The target is a DUF4440 domain-containing protein from Gammaproteobacteria.

Target sequence: MSRIYTWVCCFVALMPGWAAAQPVVGAATPIEAVQRFHEALKSSDPETAILQLAPDLVVFETGFAEAHPRAYADNNLALDLAFAVVTDRRIVEQVERVEDKIAWGLTRSELTSKPGTDPIALRQTETMILRQYADGWKIAHIHWSAHPFERD

Starting minibinder sequence: NNEERIQRAFSIIKLLMILVASRDDPDEPIEILKEMRRLLIKKEFDELEEILEAIVGGDPELAKLFVKDENGEEVKKLLKKLLKVVRKVKEND

Predicted structure:
Amino acid sequence: MSRIYTWVCCFVALMPGWAAAQPVVGAATPIEAVQRFHEALKSSDPETAILQLAPDLVVFETGFAEAHPRAYADNNLALDLAFAVVTDRRIVEQVERVEDKIAWGLTRSELTSKPGTDPIALRQTETMILRQYADGWKIAHIHWSAHPFERD
Amino acid sequence: NNEERIQRAFSIIKLLMILVASRDDPDEPIEILKEMRRLLIKKEFDELEEILEAIVGGDPELAKLFVKDENGEEVKKLLKKLLKVVRKVKEND
């Protein structure tokens, strides 16, 4: 390697963004992990959504289950992304509890369609169980249940 | 564009699953909806259309799995809408 190339590499390494790759900052709190997950769904960002999920994730939804993050990512994630994009999610009630490295979030929400789209009006309940890992809080369990309601 | 149409198709399948899952005997229609999800993910639009045509207008026994109970008409409308969306995706493929 030439002296010029070596010098240029050292100079480039001193620039912001090259001096040290910034680590991916995991969620500092359980509620932040839950918020990031829902924001990622709303933004049609499957990669960010998956980053919030624990390696041992299990999802239950109204009597059916996805046993692993890969199973969820390959199957229901497409549905959840699409649904989040076309609905407005209004949080009716939300509770969070944290005990050491385990947390749970309980959310009641209403999902309603945007004007000019297919009509949707659902009451949803969500239970999330979270664990603290070395790189932040991650969602280890999701349980969703929903039923329609009349808007008029 | 087809990206938006496919997204709309996924959202319709999700809503159908929610409406069907609360019934007394949901297993068979849920398995068919899971197959539709799989076909849509794999972009197997011909097979997806064939299933939807069978339910909507071709096979009374399949139609009865979906078009029943208090929400039967809503489910029927969503299946017809899904079929139209899938046909549009094929036309613009």

No binding measurements enter this account; every structure and outcome is a computed prediction.

## Variant 1

Carrying I12R and I41N, the binder was predicted to attach far less firmly. Ile12, in its first helix, had grazed target Asp118, and Ile41, in its second, had rested against target Asn75. Both hydrophobic side chains became polar, but no reliable complex emerged to show which mattered. The starting sequence remained the working design.

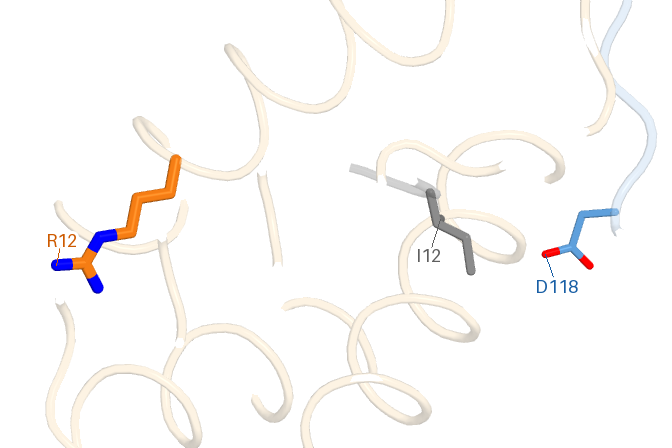
I12R near target Asp118, with the variant overlaid on the earlier pose (old side chain gray, new orange, target residues blue). These views use one predicted model apiece and draw its polar contacts as dashes; the discussion ignores those that don't recur across predictions.

## Variant 2

With R8L, K14R and I41L, the predicted hold loosened greatly, and the binder could not be placed with confidence. Leu8 could not keep Arg8's salt bridge to target Asp118, a possible cause. However, Lys14, which paired with target Glu61 and Asp80, and Ile41 changed too. The mutations were dropped.

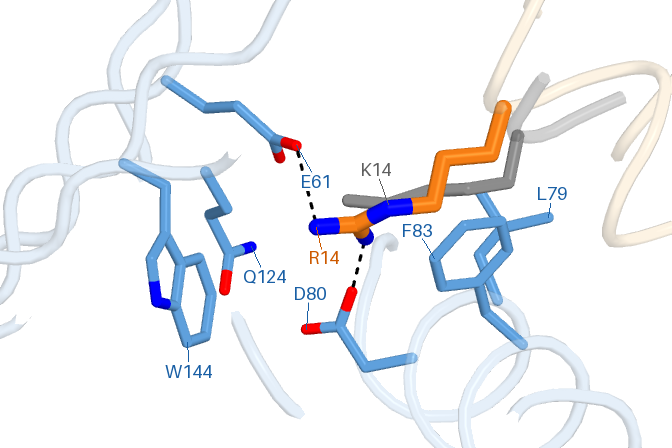
K14R with target Glu61, Leu79, Asp80, Phe83, Gln124 and Trp144.

## Variant 3

The set I12V, A21L and R37N was predicted to roughly match the working design. Val12 still grazed target Asp118, and the larger Leu21 reached Phe64 as well as Thr62. Asn37 gave up the binder's salt bridge to target Glu66 but hydrogen-bonded to the Asn75 backbone. Binder Leu15 and Leu19 lost contacts. Gains and losses may have cancelled, and nothing was kept.

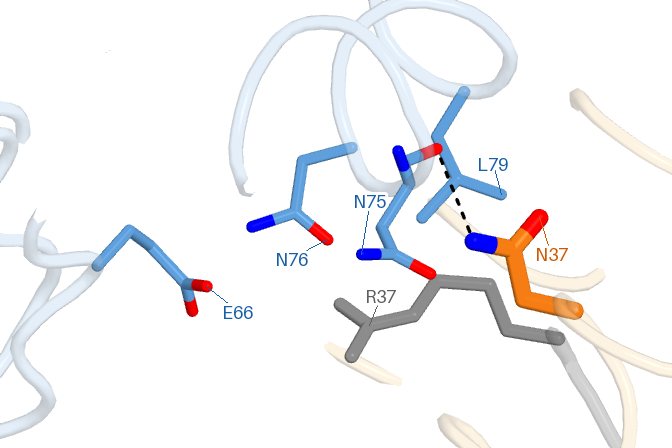
R37N with target Glu66, Asn75, Asn76 and Leu79.

## Variant 4

Carrying S11A and L15N, the binder was expected to attach about as firmly as before. In its first helix, Ala11 added target Ala82 to serine's contact with Phe83. Polar Asn15 lost leucine's packing against target Leu122 and only brushed Phe83, Pro119 and Ile120. The working design stood.

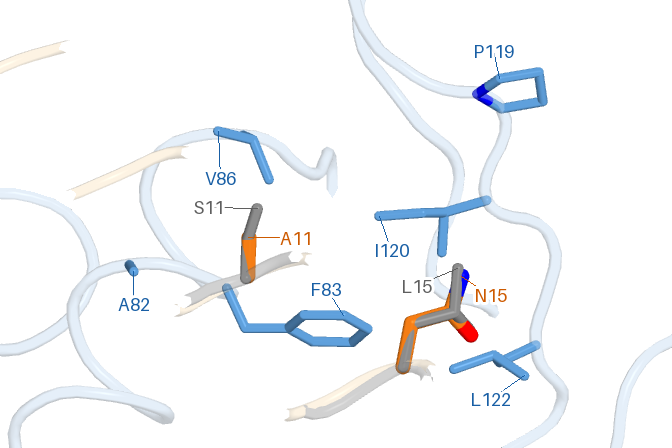
S11A and L15N with target Ala82, Phe83, Val86, Pro119, Ile120 and Leu122.

## Variant 5

With R37Y and K81M, the modelled hold loosened sharply, leaving no dependable pose. Arg37 had paired with target Glu66, and Lys81, in the binder's fifth helix, with target Asp118. Removing both positive charges may have cost too much against these acidic residues. Neither mutation was retained.

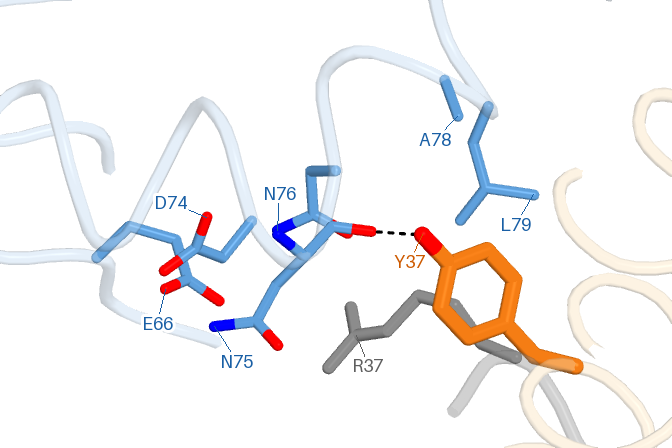
R37Y with target Glu66, Asp74, Asn75, Asn76, Ala78 and Leu79.

## Variant 6

The pair S11A and L15H was predicted to outperform the working design. Ala11 again met target Ala82 and Phe83, while His15 traded Leu122 for Phe83 and Ile120. Binder Arg37 gained a hydrogen bond to the target's Asn75 backbone. Only position 15 differed from variant 4, so histidine's ring probably filled this hydrophobic site better than asparagine. This became the working design.

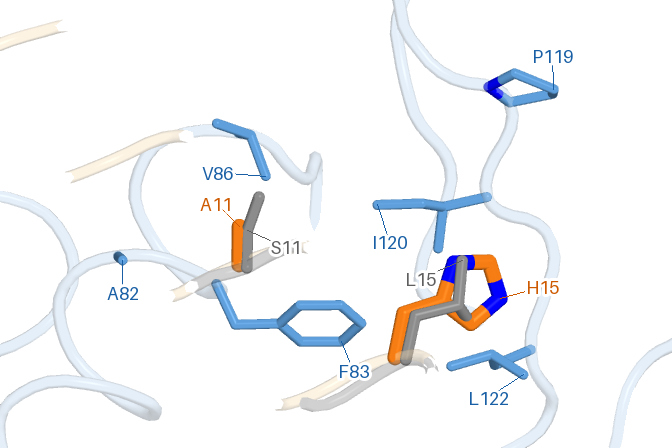
L15H and S11A with target Ala82, Phe83, Val86, Pro119, Ile120 and Leu122.

## Variant 7

Carrying Q7L, I13T and K81Y, the binder was predicted to attach less firmly. Leu7 settled against target Ala82 and Val85, and Thr13 against Leu79, where their predecessors had made only glancing contacts. Tyr81 touched target Asp118 without lysine's charge, and binder Arg8 lost its salt bridge there too. New contacts, including a hydrogen bond from binder His15, apparently did not compensate. The set was discarded.

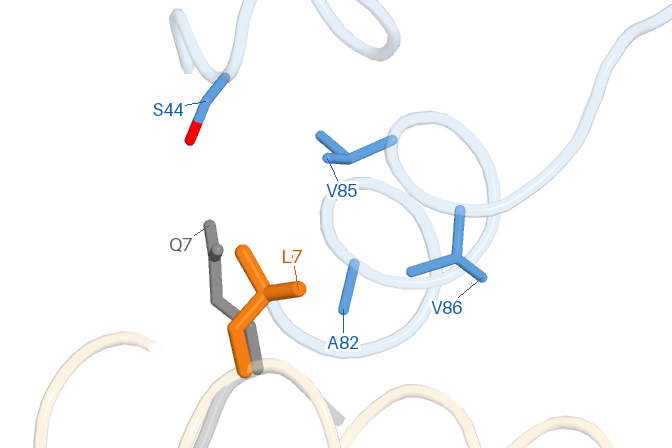
Q7L with target Ser44, Ala82, Val85 and Val86.

## Variant 8

With I12R and I18S, the predicted hold became much looser. Arg12 formed a salt bridge to target Asp118, but binder Arg8 lost its own. Ile18, in the first helix, had covered target Phe83, Leu122 and Ala146; small, polar serine reached only Leu122. Lost hydrophobic packing was a plausible cause, although I12R had also featured in variant 1. Neither was kept.

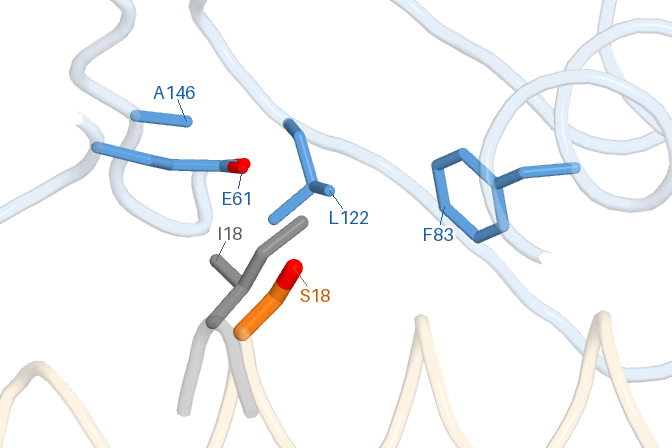
I18S with target Glu61, Phe83, Leu122 and Ala146.

## Variant 9

F10Y and A11V together were computed to perform about as well as the working design. Along the target's helix, Tyr10 added Ala82 to phenylalanine's contacts with Ala78 and Leu79, and Val11 extended to Val86. Binder His15 and Met17 lost target Phe83 and Leu79, respectively, so the extra bulk seemed only to redistribute packing. The working design stayed.

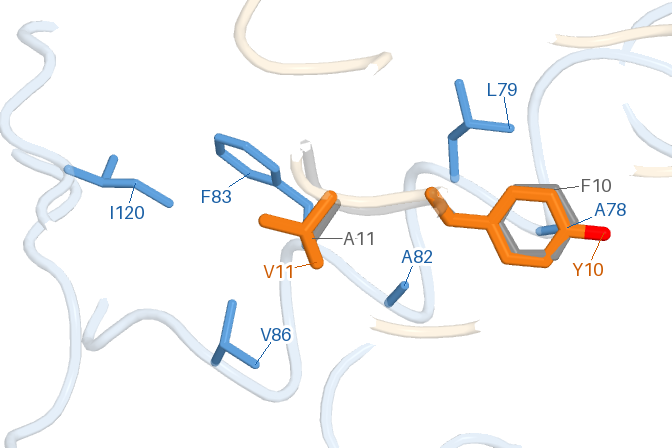
A11V and F10Y with target Ala78, Leu79, Ala82, Phe83, Val86 and Ile120.

## Variant 10

Carrying Q7R, K14R and I41L, the binder was expected to attach less firmly. Arg7 lay against target Ala82 and Val85, and Arg14 preserved lysine's salt bridges and packing. Leu41 merely skimmed target Asn75, where isoleucine had packed, and binder Arg37 lost its backbone hydrogen bond there. A poorer fit around Asn75 may have contributed. The mutations were dropped.

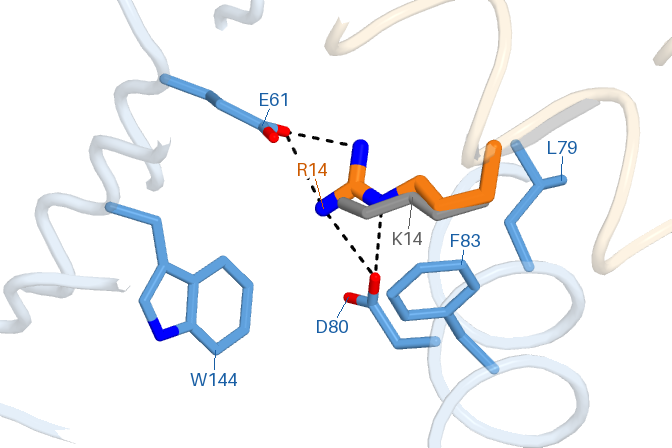
K14R with target Glu61, Leu79, Asp80, Phe83 and Trp144.

## Variant 11

With F10I, L19A and I41L, the modelled hold loosened greatly, and no trustworthy pose was found. Binder Phe10 had rested on target Ala78 and Leu79, Leu19 on Pro148, and Ile41 on Asn75. Shrinking two side chains and reshaping the third may have removed too much packing. None was carried forward.

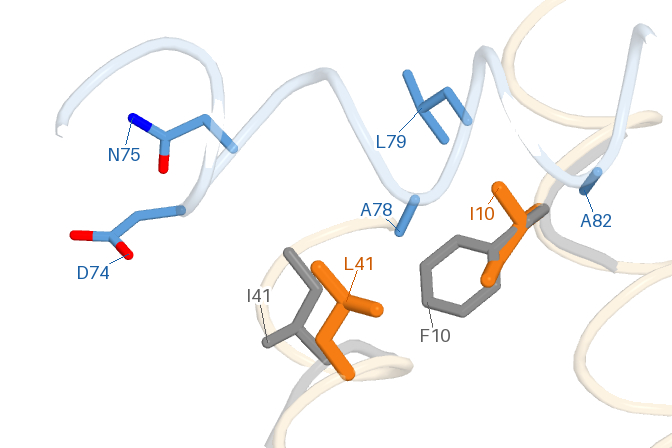
F10I and I41L overlaid on the earlier pose, with target Asp74, Asn75, Ala78, Leu79 and Ala82.

## Variant 12

The pair I13P and L19K was predicted to fall far short of the working design, with no credible complex. Ile13 had only grazed target Leu79, but proline lacks a backbone amide hydrogen and could have disrupted the binder's first helix. Lys19 also put a charge where leucine had met target Pro148. Both were discarded.

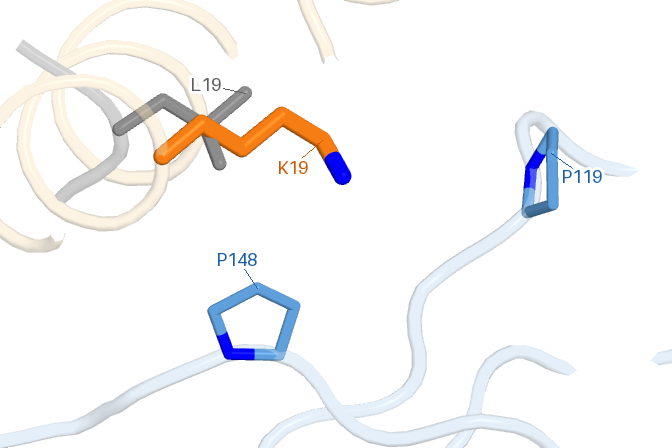
L19K with target Pro119 and Pro148.

## Variant 13

Carrying A11S and S22L, the binder was predicted to attach about equally firmly. Ser11 kept alanine's contacts with target Ala82 and Phe83, suggesting that either small residue fitted. At the first helix's end, Leu22 exchanged serine's faint touch on target Thr62 for packing against His147. The working design was unchanged.

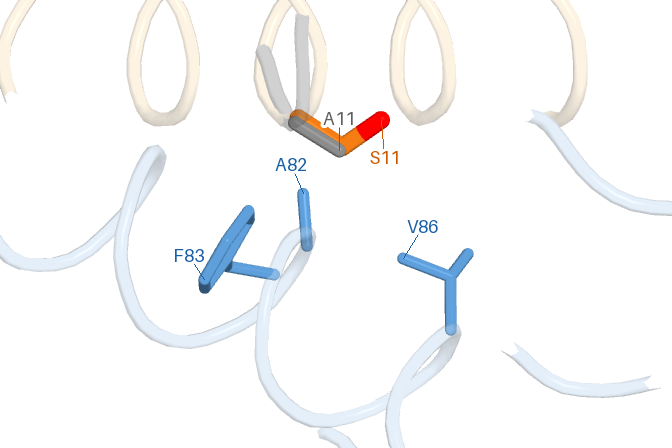
A11S with target Ala82, Phe83 and Val86.

## Variant 14

With F10I and R37Q, the computed hold loosened markedly. Ile10 traded target Ala78 for Ala82. Neutral Gln37 kept only target Leu79, losing the Glu66 salt bridge and hydrogen bonds to Asn75 and Asn76. The binder shifted, and its Ala11, Lys14 and His15 each lost packing. Since variant 3 had tolerated losing that salt bridge, F10I was suspect, though never tested alone. Neither was retained.

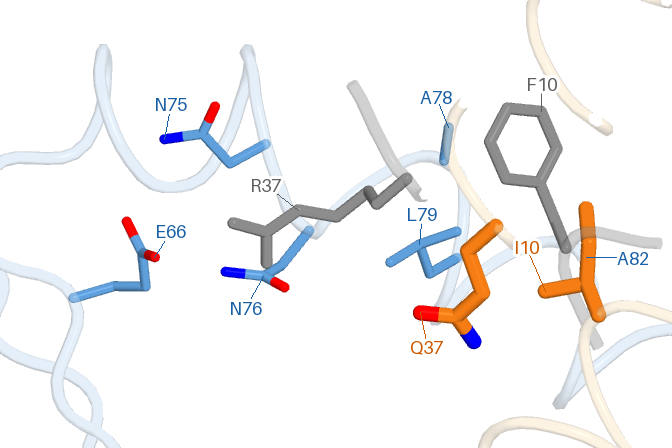
R37Q and F10I with target Glu66, Asn75, Asn76, Ala78, Leu79 and Ala82.

## Variant 15

The set F10K, A21K and S22N was predicted to outperform the working design. Lys10 kept the contacts with target Ala78 and Leu79, presumably through its long hydrocarbon stem. Lys21 added packing against target Phe64 and a salt bridge to Glu61, while Asn22 hydrogen-bonded to the Ala146 backbone. These polar links may have outweighed binder Arg37's lost polar contacts, though no mutation was isolated. This became the working design.

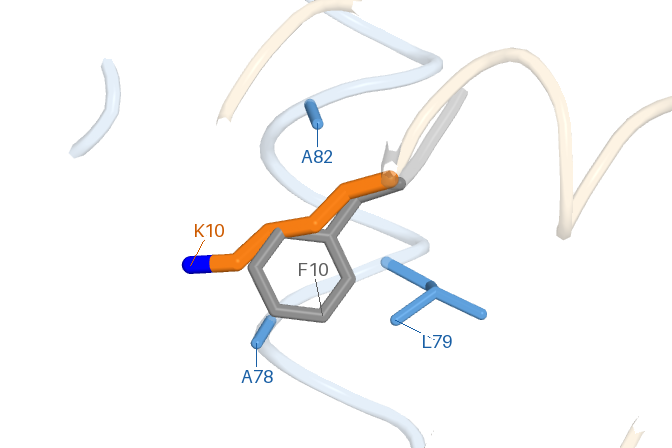
F10K with target Ala78, Leu79 and Ala82.

## Variant 16

Carrying I18M, N22M and R37I, the binder was expected to attach less firmly. Met18 lost target Ala146, and Met22 replaced the hydrogen bond to that residue with packing on His147 and Pro148. Ile37 kept target Leu79 but lost Asn75. Releasing the strand at Ala146 may explain the decline. The mutations were dropped.

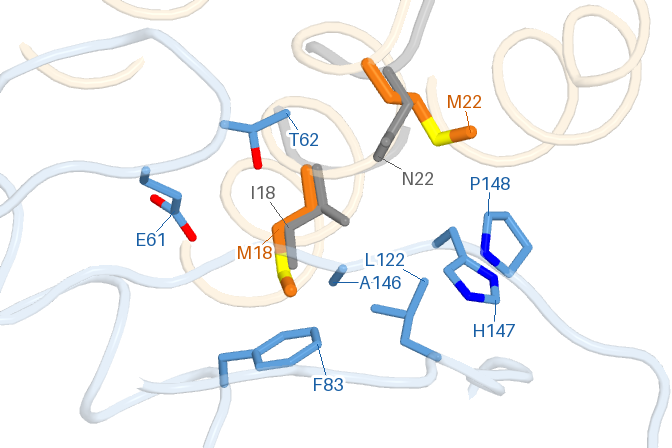
I18M and N22M with target Glu61, Thr62, Phe83, Leu122, Ala146, His147 and Pro148.

## What the predictions favor

Variant 15 was the best overall, carrying F10K, S11A, L15H, A21K and S22N. Its interface was modelled with confidence, and its predicted binding far exceeded the starting design's.

Final sequence: NNEERIQRAKAIIKHLMILVKNRDDPDEPIEILKEMRRLLIKKEFDELEEILEAIVGGDPELAKLFVKDENGEEVKKLLKKLLKVVRKVKEND

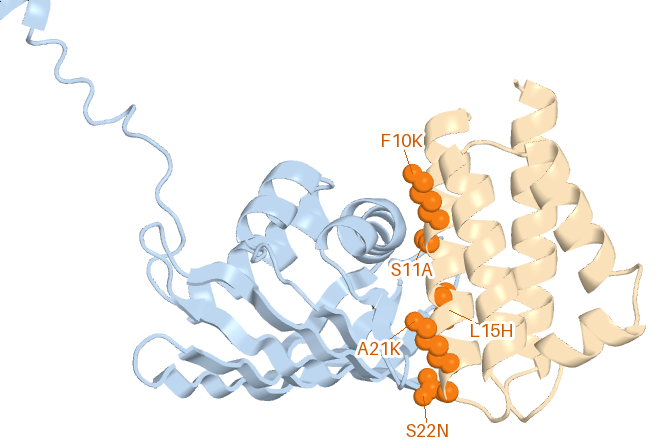
The final complex, with the target pale blue, the binder pale orange and side chains that differ from the start as orange spheres.

The predictions favored a first helix that covered the target's hydrophobic patch around Leu79, Phe83, Ile120 and Leu122. On the binder, this meant a long or aromatic side chain at 10, a small one at 11, histidine at 15 and isoleucine at 18, supported by Leu19 and Ile41.

Around that patch, they favored positive charges facing target acids: binder Lys14 at Glu61 and Asp80, Lys21 at Glu61, and Arg8 and Lys81 at Asp118. Binder Asn22 supplied a hydrogen bond to the target's Ala146 backbone.

Changes to avoid, all judged from combined mutations, were removing the binder's charges at 8 or 81, replacing Ile18, Leu19 or Ile41, introducing Ile10 or Arg12, and placing proline within the first helix.